# Substitutions in a minibinder against a Cytophagales HMA domain

Target, an HMA domain-containing protein from Cytophagales: MDKQIKFKTNVKCGACVAGITPAMDNLKAKHWEVDLTSPDRILTVQGEIKPEEIKAALDRSGYKGESI

Starting binder, 94 residues: SDEREGRRLLRRLIRILRRLPRELRRRIKRRLRRLAESEDIREAQPDFAADVERLMLRQGISPAEFWIAFGKLRVVFHDDERAFRRFLRRLVRN

The site spans two stretches of the target. One runs from Asn10, Lys12 and Cys13 in a loop into a helix bearing Ala15, Cys16, Ala18, Gly19 and Pro22. The other runs from helical Lys55, Asp59, Arg60 and Ser61 into a loop at Gly62, Tyr63 and Lys64. The binder faces them mainly with helices 3 and 4.

All structures and binding effects here are computed, and none is measured. Each mutant is compared with the parent sequence, the best design up to that point.

## The binder's outer helices and the edge of the site

The first substitution is glycine 6 to alanine, at a helix 1 position with no steady target contact. For binding, it is predicted to be neutral. Alanine generally suits a helix better, but it makes no steady contact either, and the parent stays.

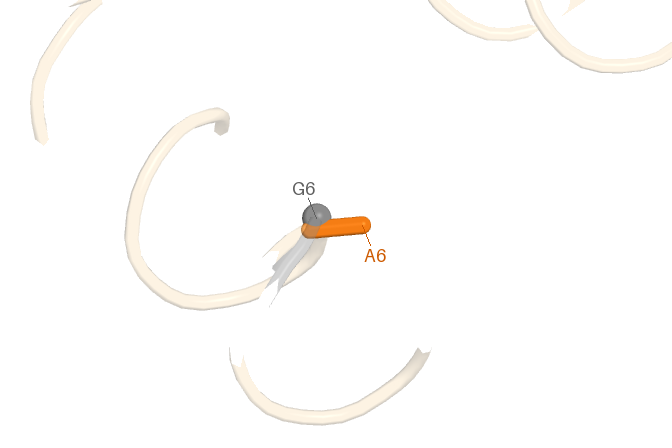
Glycine 6 to alanine, with no target residue near enough to draw; close-ups show old side chains in gray, new ones in orange and target residues in blue. Here and below, any dashes link polar atoms that lie close in one sampled model; the text follows the consensus of the predictions, so the two can differ.

Leucine 24 to isoleucine is paired with histidine 78 to arginine. Leu24 lies off the interface in helix 2, while His78, in a loop, rests against target Arg60. With both, the complex is expected to be less stable, and no reliable binding arrangement emerges. Placing arginine beside arginine may cause repulsion, though the two substitutions cannot be separated.

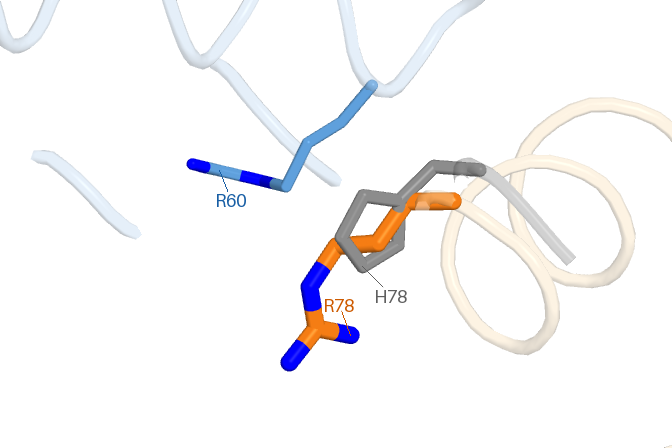
Histidine 78 to arginine, with target Arg60.

## Helix 3 and the target's loops

Glutamate 53 to lysine changes a helix 3 residue that lies against target Cys13 and Ala15 and hydrogen-bonds to the Ala15 backbone. According to the prediction, it makes the binder worse at holding the target, with its placement uncertain. Backbone NH groups at the start of a helix welcome a carboxylate, and lysine probably cannot fill that role.

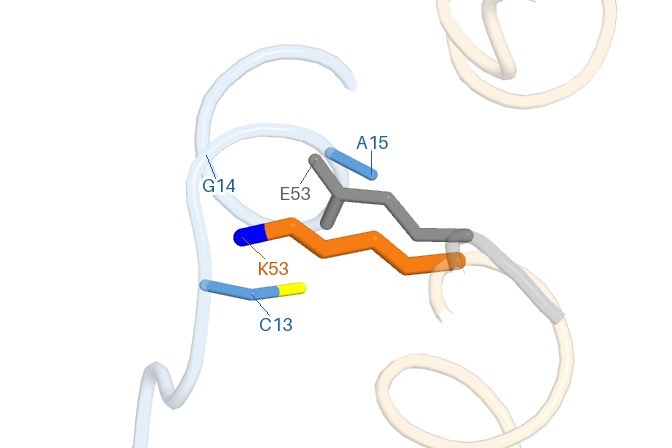
Glutamate 53 to lysine, with target Cys13, Gly14 and Ala15.

The next mutant combines aspartate 47 to glutamine and valine 75 to methionine. Asp47 forms a salt bridge with target Lys12, and Val75, in helix 4, touches target Arg60. Incorporating both is predicted to leave affinity about unchanged, so neither is kept. Gln47 still meets Lys12, without the charge pairing, while Met75 reaches target Pro22 and Ala23 instead of Arg60. The salt bridge seems dispensable, unless the new packing offsets its loss.

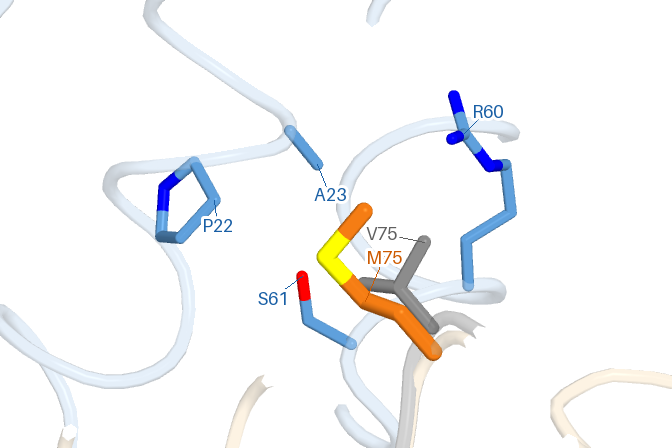
Valine 75 to methionine, with target Pro22, Ala23, Arg60 and Ser61.

Arginine 42 to valine replaces a side chain that pairs with target Asp59, contacts Gly62 and Lys64, and sits near the like-charged Lys55. This mutant is modelled to bind about as tightly as the parent, which stays. Val42 keeps the position's backbone hydrogen bond to target Asn10 and touches Gly62, Tyr63 and Lys64, while binder Asp40 loses its salt bridge to Lys64. Added packing and relief from repulsion may balance the lost charge pairs.

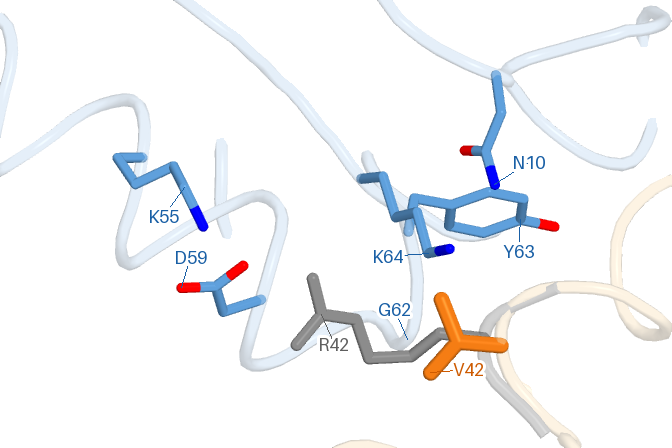
Arginine 42 to valine, with target Asn10, Lys55, Asp59 and Gly62 to Lys64.

Proline 46 to glutamine alters a residue nestled against target Asn10, Lys12 and Tyr63. In the calculation, it appears to compromise binding, and the binder finds no convincing position. Proline's compact ring probably fits between the target loops better than a flexible polar chain.

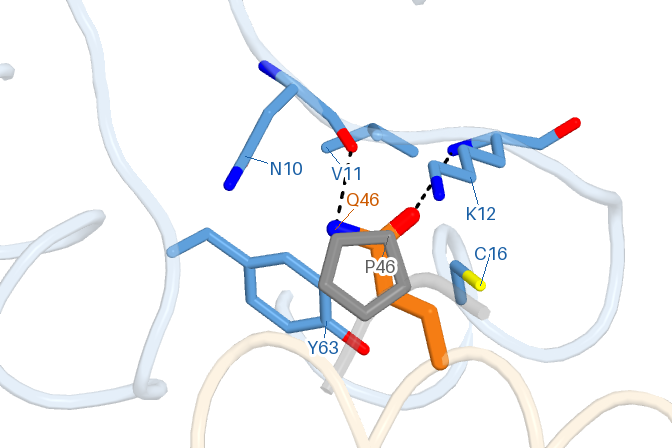
Proline 46 to glutamine, with target Asn10, Lys12 and Tyr63.

Alanine 50 to asparagine comes with glutamate 53 to arginine. Ala50 only grazes target Lys12 and Cys13, while Glu53 hydrogen-bonds to the target's Ala15 backbone. For binding, the pair is predicted to be detrimental, and the interface is unresolved. As with lysine, losing the acceptor at 53 is a plausible cause, but Asn50 may contribute.

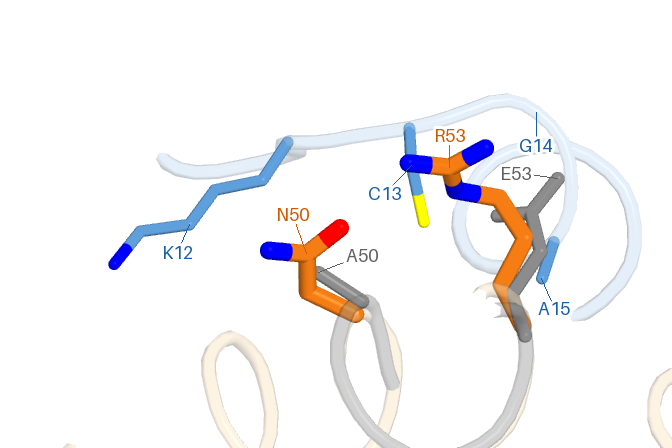
Alanine 50 to asparagine and glutamate 53 to arginine, with target Lys12 to Ala15.

Proline 46 to aspartate revisits the contact with target Asn10, Lys12 and Tyr63. Assuming the binder acquires it, the complex is expected to be less stable, with no dependable pose. Even a negative charge near Lys12 does not replace proline. Both polar substitutions suggest that its nonpolar shape or backbone rigidity matters.

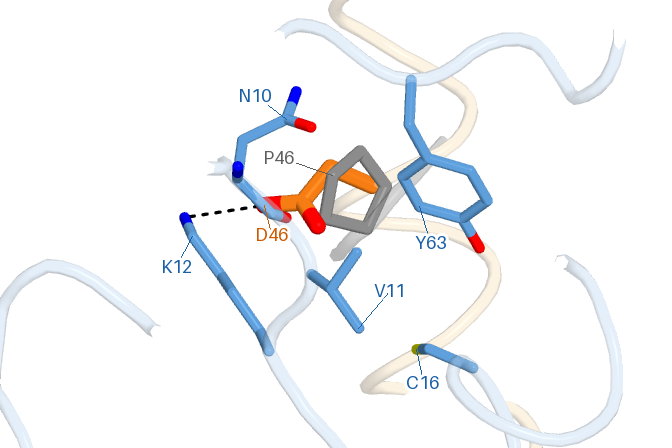
Proline 46 to aspartate, with target Asn10, Lys12 and Tyr63.

## Around target Arg60 to Lys64

Arginine 74 to tyrosine changes a helix 4 residue lying across target Ser61 and Gly62. The prediction makes this binder worse at holding the target and leaves its position in doubt. A rigid ring may follow the end of the target helix less well than a flexible arginine.

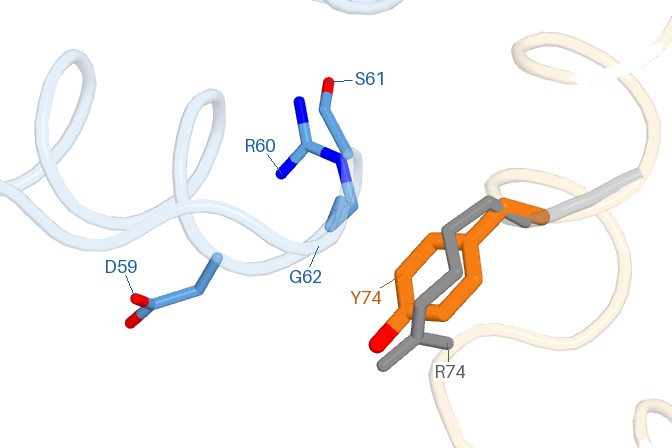
Arginine 74 to tyrosine, with target Asp59 to Gly62.

Leucine 35 to phenylalanine is combined with glutamate 43 to aspartate. Leu35, in helix 2, has no steady target contact, while Glu43 both packs against target Lys64 and forms a salt bridge with it. Incorporating the pair is predicted to boost affinity greatly, and this mutant becomes the parent.

Phe35 stays off the interface, and Asp43 keeps the salt bridge without the packing. Binder Asp40 loses its bridge to Lys64, and binder Arg42 its backbone bond to target Asn10. These contacts do not explain the gain. Phe35 might firm up the fold, or the shorter acid might seat helix 3 better, but neither is tested alone.

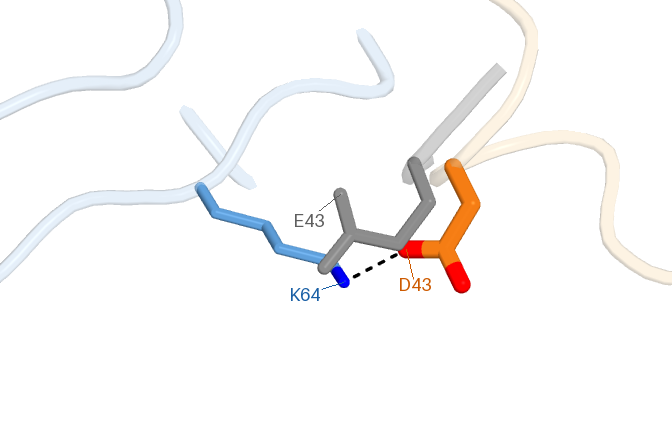
Glutamate 43 to aspartate, with target Lys64.

Glutamine 45 to asparagine shortens a helix 3 side chain that hydrogen-bonds to the target's Ser61 backbone and rests on Gly62 and Tyr63. This mutant is modelled to bind far less tightly than the parent. Asn45 bonds to the backbones of both Ser61 and Gly62, and the Asp40 and Arg42 contacts just lost return. However, binder Arg42 and Glu53 lose hydrogen bonds to the backbones of target Tyr63 and Gly14, respectively. The shorter amide may pull helix 3 out of its preferred position.

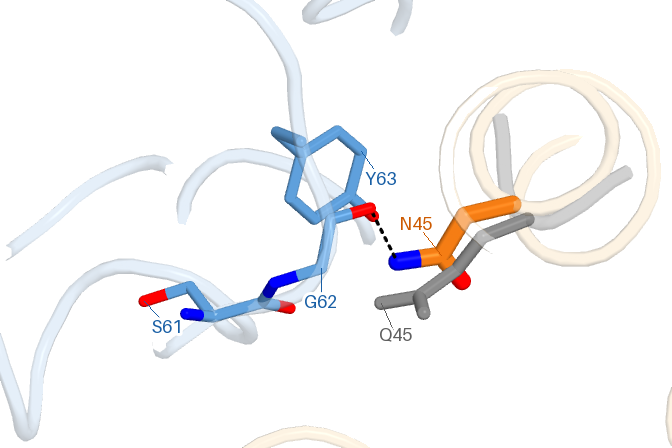
Glutamine 45 to asparagine, with target Ser61, Gly62 and Tyr63.

Aspartate 47 to isoleucine and histidine 78 to glutamate replace the binder's partners for target Lys12 and Arg60, respectively. Together they appear to compromise predicted binding severely, and no trustworthy complex forms. Isoleucine offers Lys12 no polar partner, and any attraction between Glu78 and Arg60 is evidently insufficient. Either substitution could be responsible.

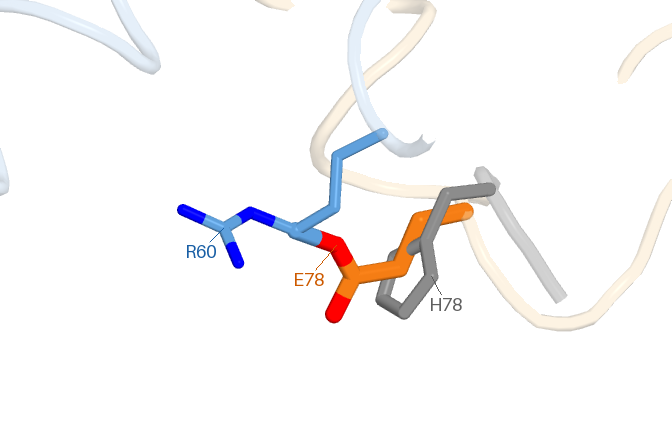
Histidine 78 to glutamate, with target Arg60.

## Facing the target helix from Ala15 to Pro22

Alanine 64 to valine enlarges a helix 4 residue that just brushes target Ala18. For binding, it is predicted to be beneficial, and it joins the parent sequence. Val64 also touches Ala18 only lightly, so the contacts offer no clear explanation.

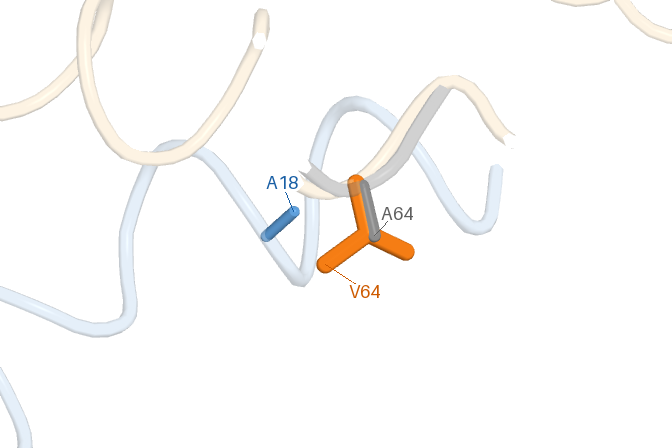
Alanine 64 to valine, with target Ala18.

Tryptophan 67 to phenylalanine changes the helix 4 ring that sits on target Ala15. With it, the complex is expected to be much more stable, and the substitution is carried forward. Phe67 keeps the Ala15 contact. Its smaller, wholly nonpolar ring may let the helices settle together more comfortably.

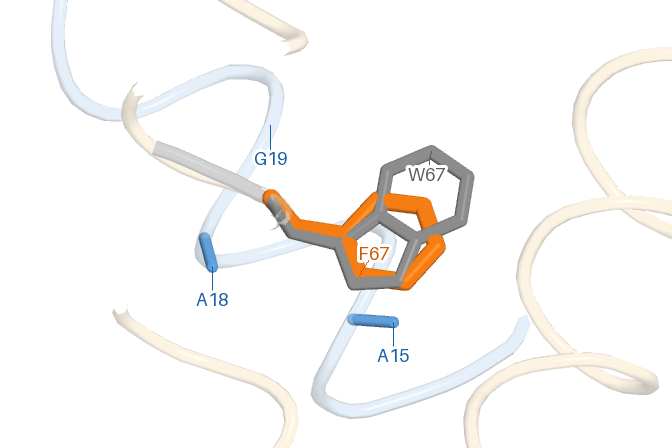
Tryptophan 67 to phenylalanine, with target Ala15, Ala18 and Gly19.

Glycine 71 to methionine adds a side chain where helix 4 skims target Gly19 and Pro22. According to the prediction, it makes the binder much worse at holding the target. Met71 reaches target Gly19, Ser61 and Tyr63, and binder Pro63 meets target Ala15. Meanwhile, binder Ala50, Glu53 and Val75 lose their packing against target Cys13, Gly14 and Arg60, respectively. The added bulk probably acts as a wedge.

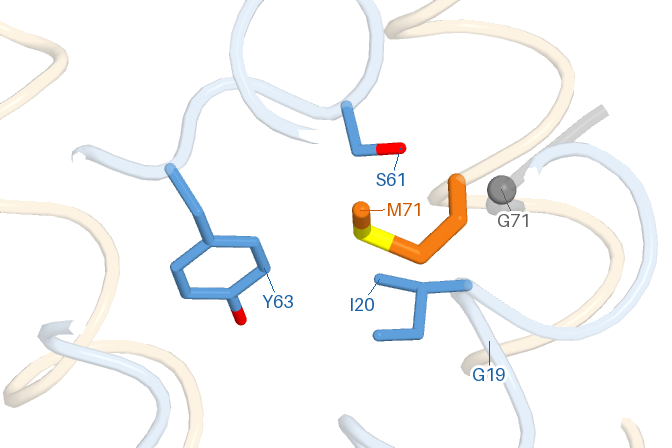
Glycine 71 to methionine, with target Gly19, Ile20, Ser61 and Tyr63.

Alanine 49 to tyrosine accompanies glycine 71 to glutamine. Ala49, in helix 3, lightly touches target Cys13, Ala15, Cys16 and Tyr63, and Gly71 passes close to target Gly19 and Pro22. Incorporating both is predicted to reduce affinity. Tyr49 presses against Ala15 and Cys16, and Gln71 hydrogen-bonds to the Gly19 and Ser61 backbones. Binder Arg42 and Glu53 lose the same hydrogen bonds as in the Asn45 mutant, and the same older contacts return. Crowding at either position could be shifting the binder.

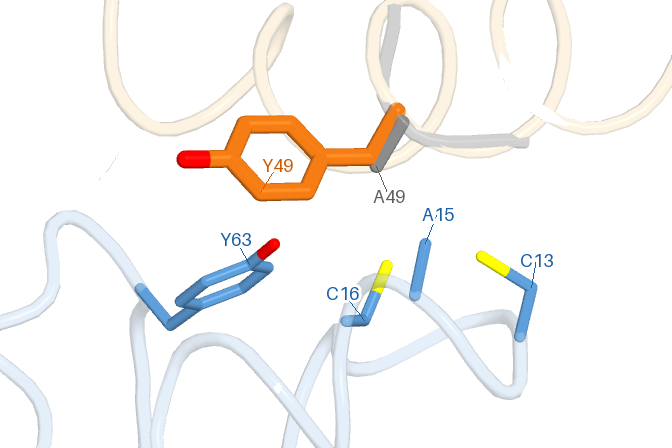
Alanine 49 to tyrosine, with target Cys13, Ala15, Cys16 and Tyr63.

Alanine 49 to valine, alone, changes the same lightly touching residue. This mutant is modelled to bind about as tightly as the parent and is not kept. Val49 packs against target Ala15 and Cys16, and binder Ala50, Pro63 and Ile68 gain contacts. These may be offset by binder Arg42 losing its bond to target Tyr63 and Glu53 its packing against target Gly14.

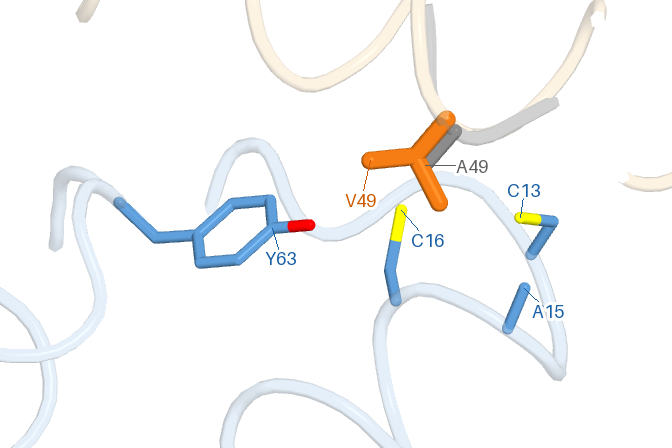
Alanine 49 to valine, with target Cys13, Ala15, Cys16 and Tyr63.

## What the target wants

The best design carries leucine 35 to phenylalanine, glutamate 43 to aspartate, alanine 64 to valine and tryptophan 67 to phenylalanine. Its interface is confidently modelled, and it is predicted to bind far better than the starting binder.

Final sequence: SDEREGRRLLRRLIRILRRLPRELRRRIKRRLRRFAESEDIRDAQPDFAADVERLMLRQGISPVEFFIAFGKLRVVFHDDERAFRRFLRRLVRN

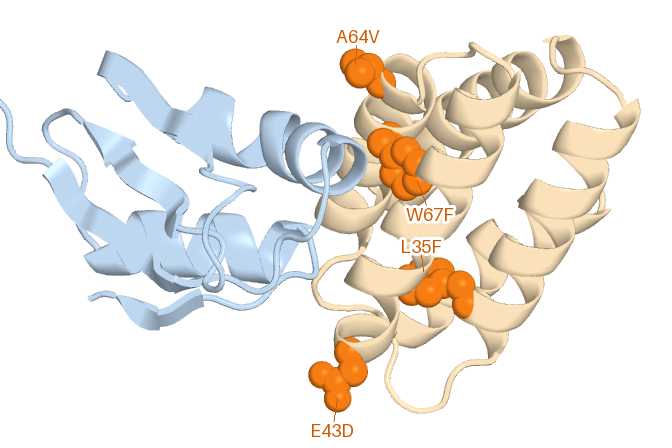
The final complex, with the target in pale blue, the binder in pale orange and the substituted side chains as orange spheres.

On binder helix 3, the predictions favor glutamine at 45 to reach the target's Ser61 backbone, proline at 46 against target Tyr63, and glutamate at 53 for the target backbone at Gly14 and Ala15. Aspartates at 43 and 47 pair with target Lys64 and Lys12, though the evidence for Asp43 is shared with Phe35 and the bridge from 47 may be dispensable. Positions 42 and 49 tolerate valine.

On helix 4, they favor valine at 64, phenylalanine at 67 over target Ala15, glycine at 71 and arginine at 74, with histidine retained just beyond at 78.

They argue against positive charge at 53, polar replacements at 46, a shorter amide at 45, a long side chain at 71 and tyrosine at 74. Overall, they favor a close fit to this target's small residues and exposed backbone, and extra contacts that disturb that fit bring no predicted gain.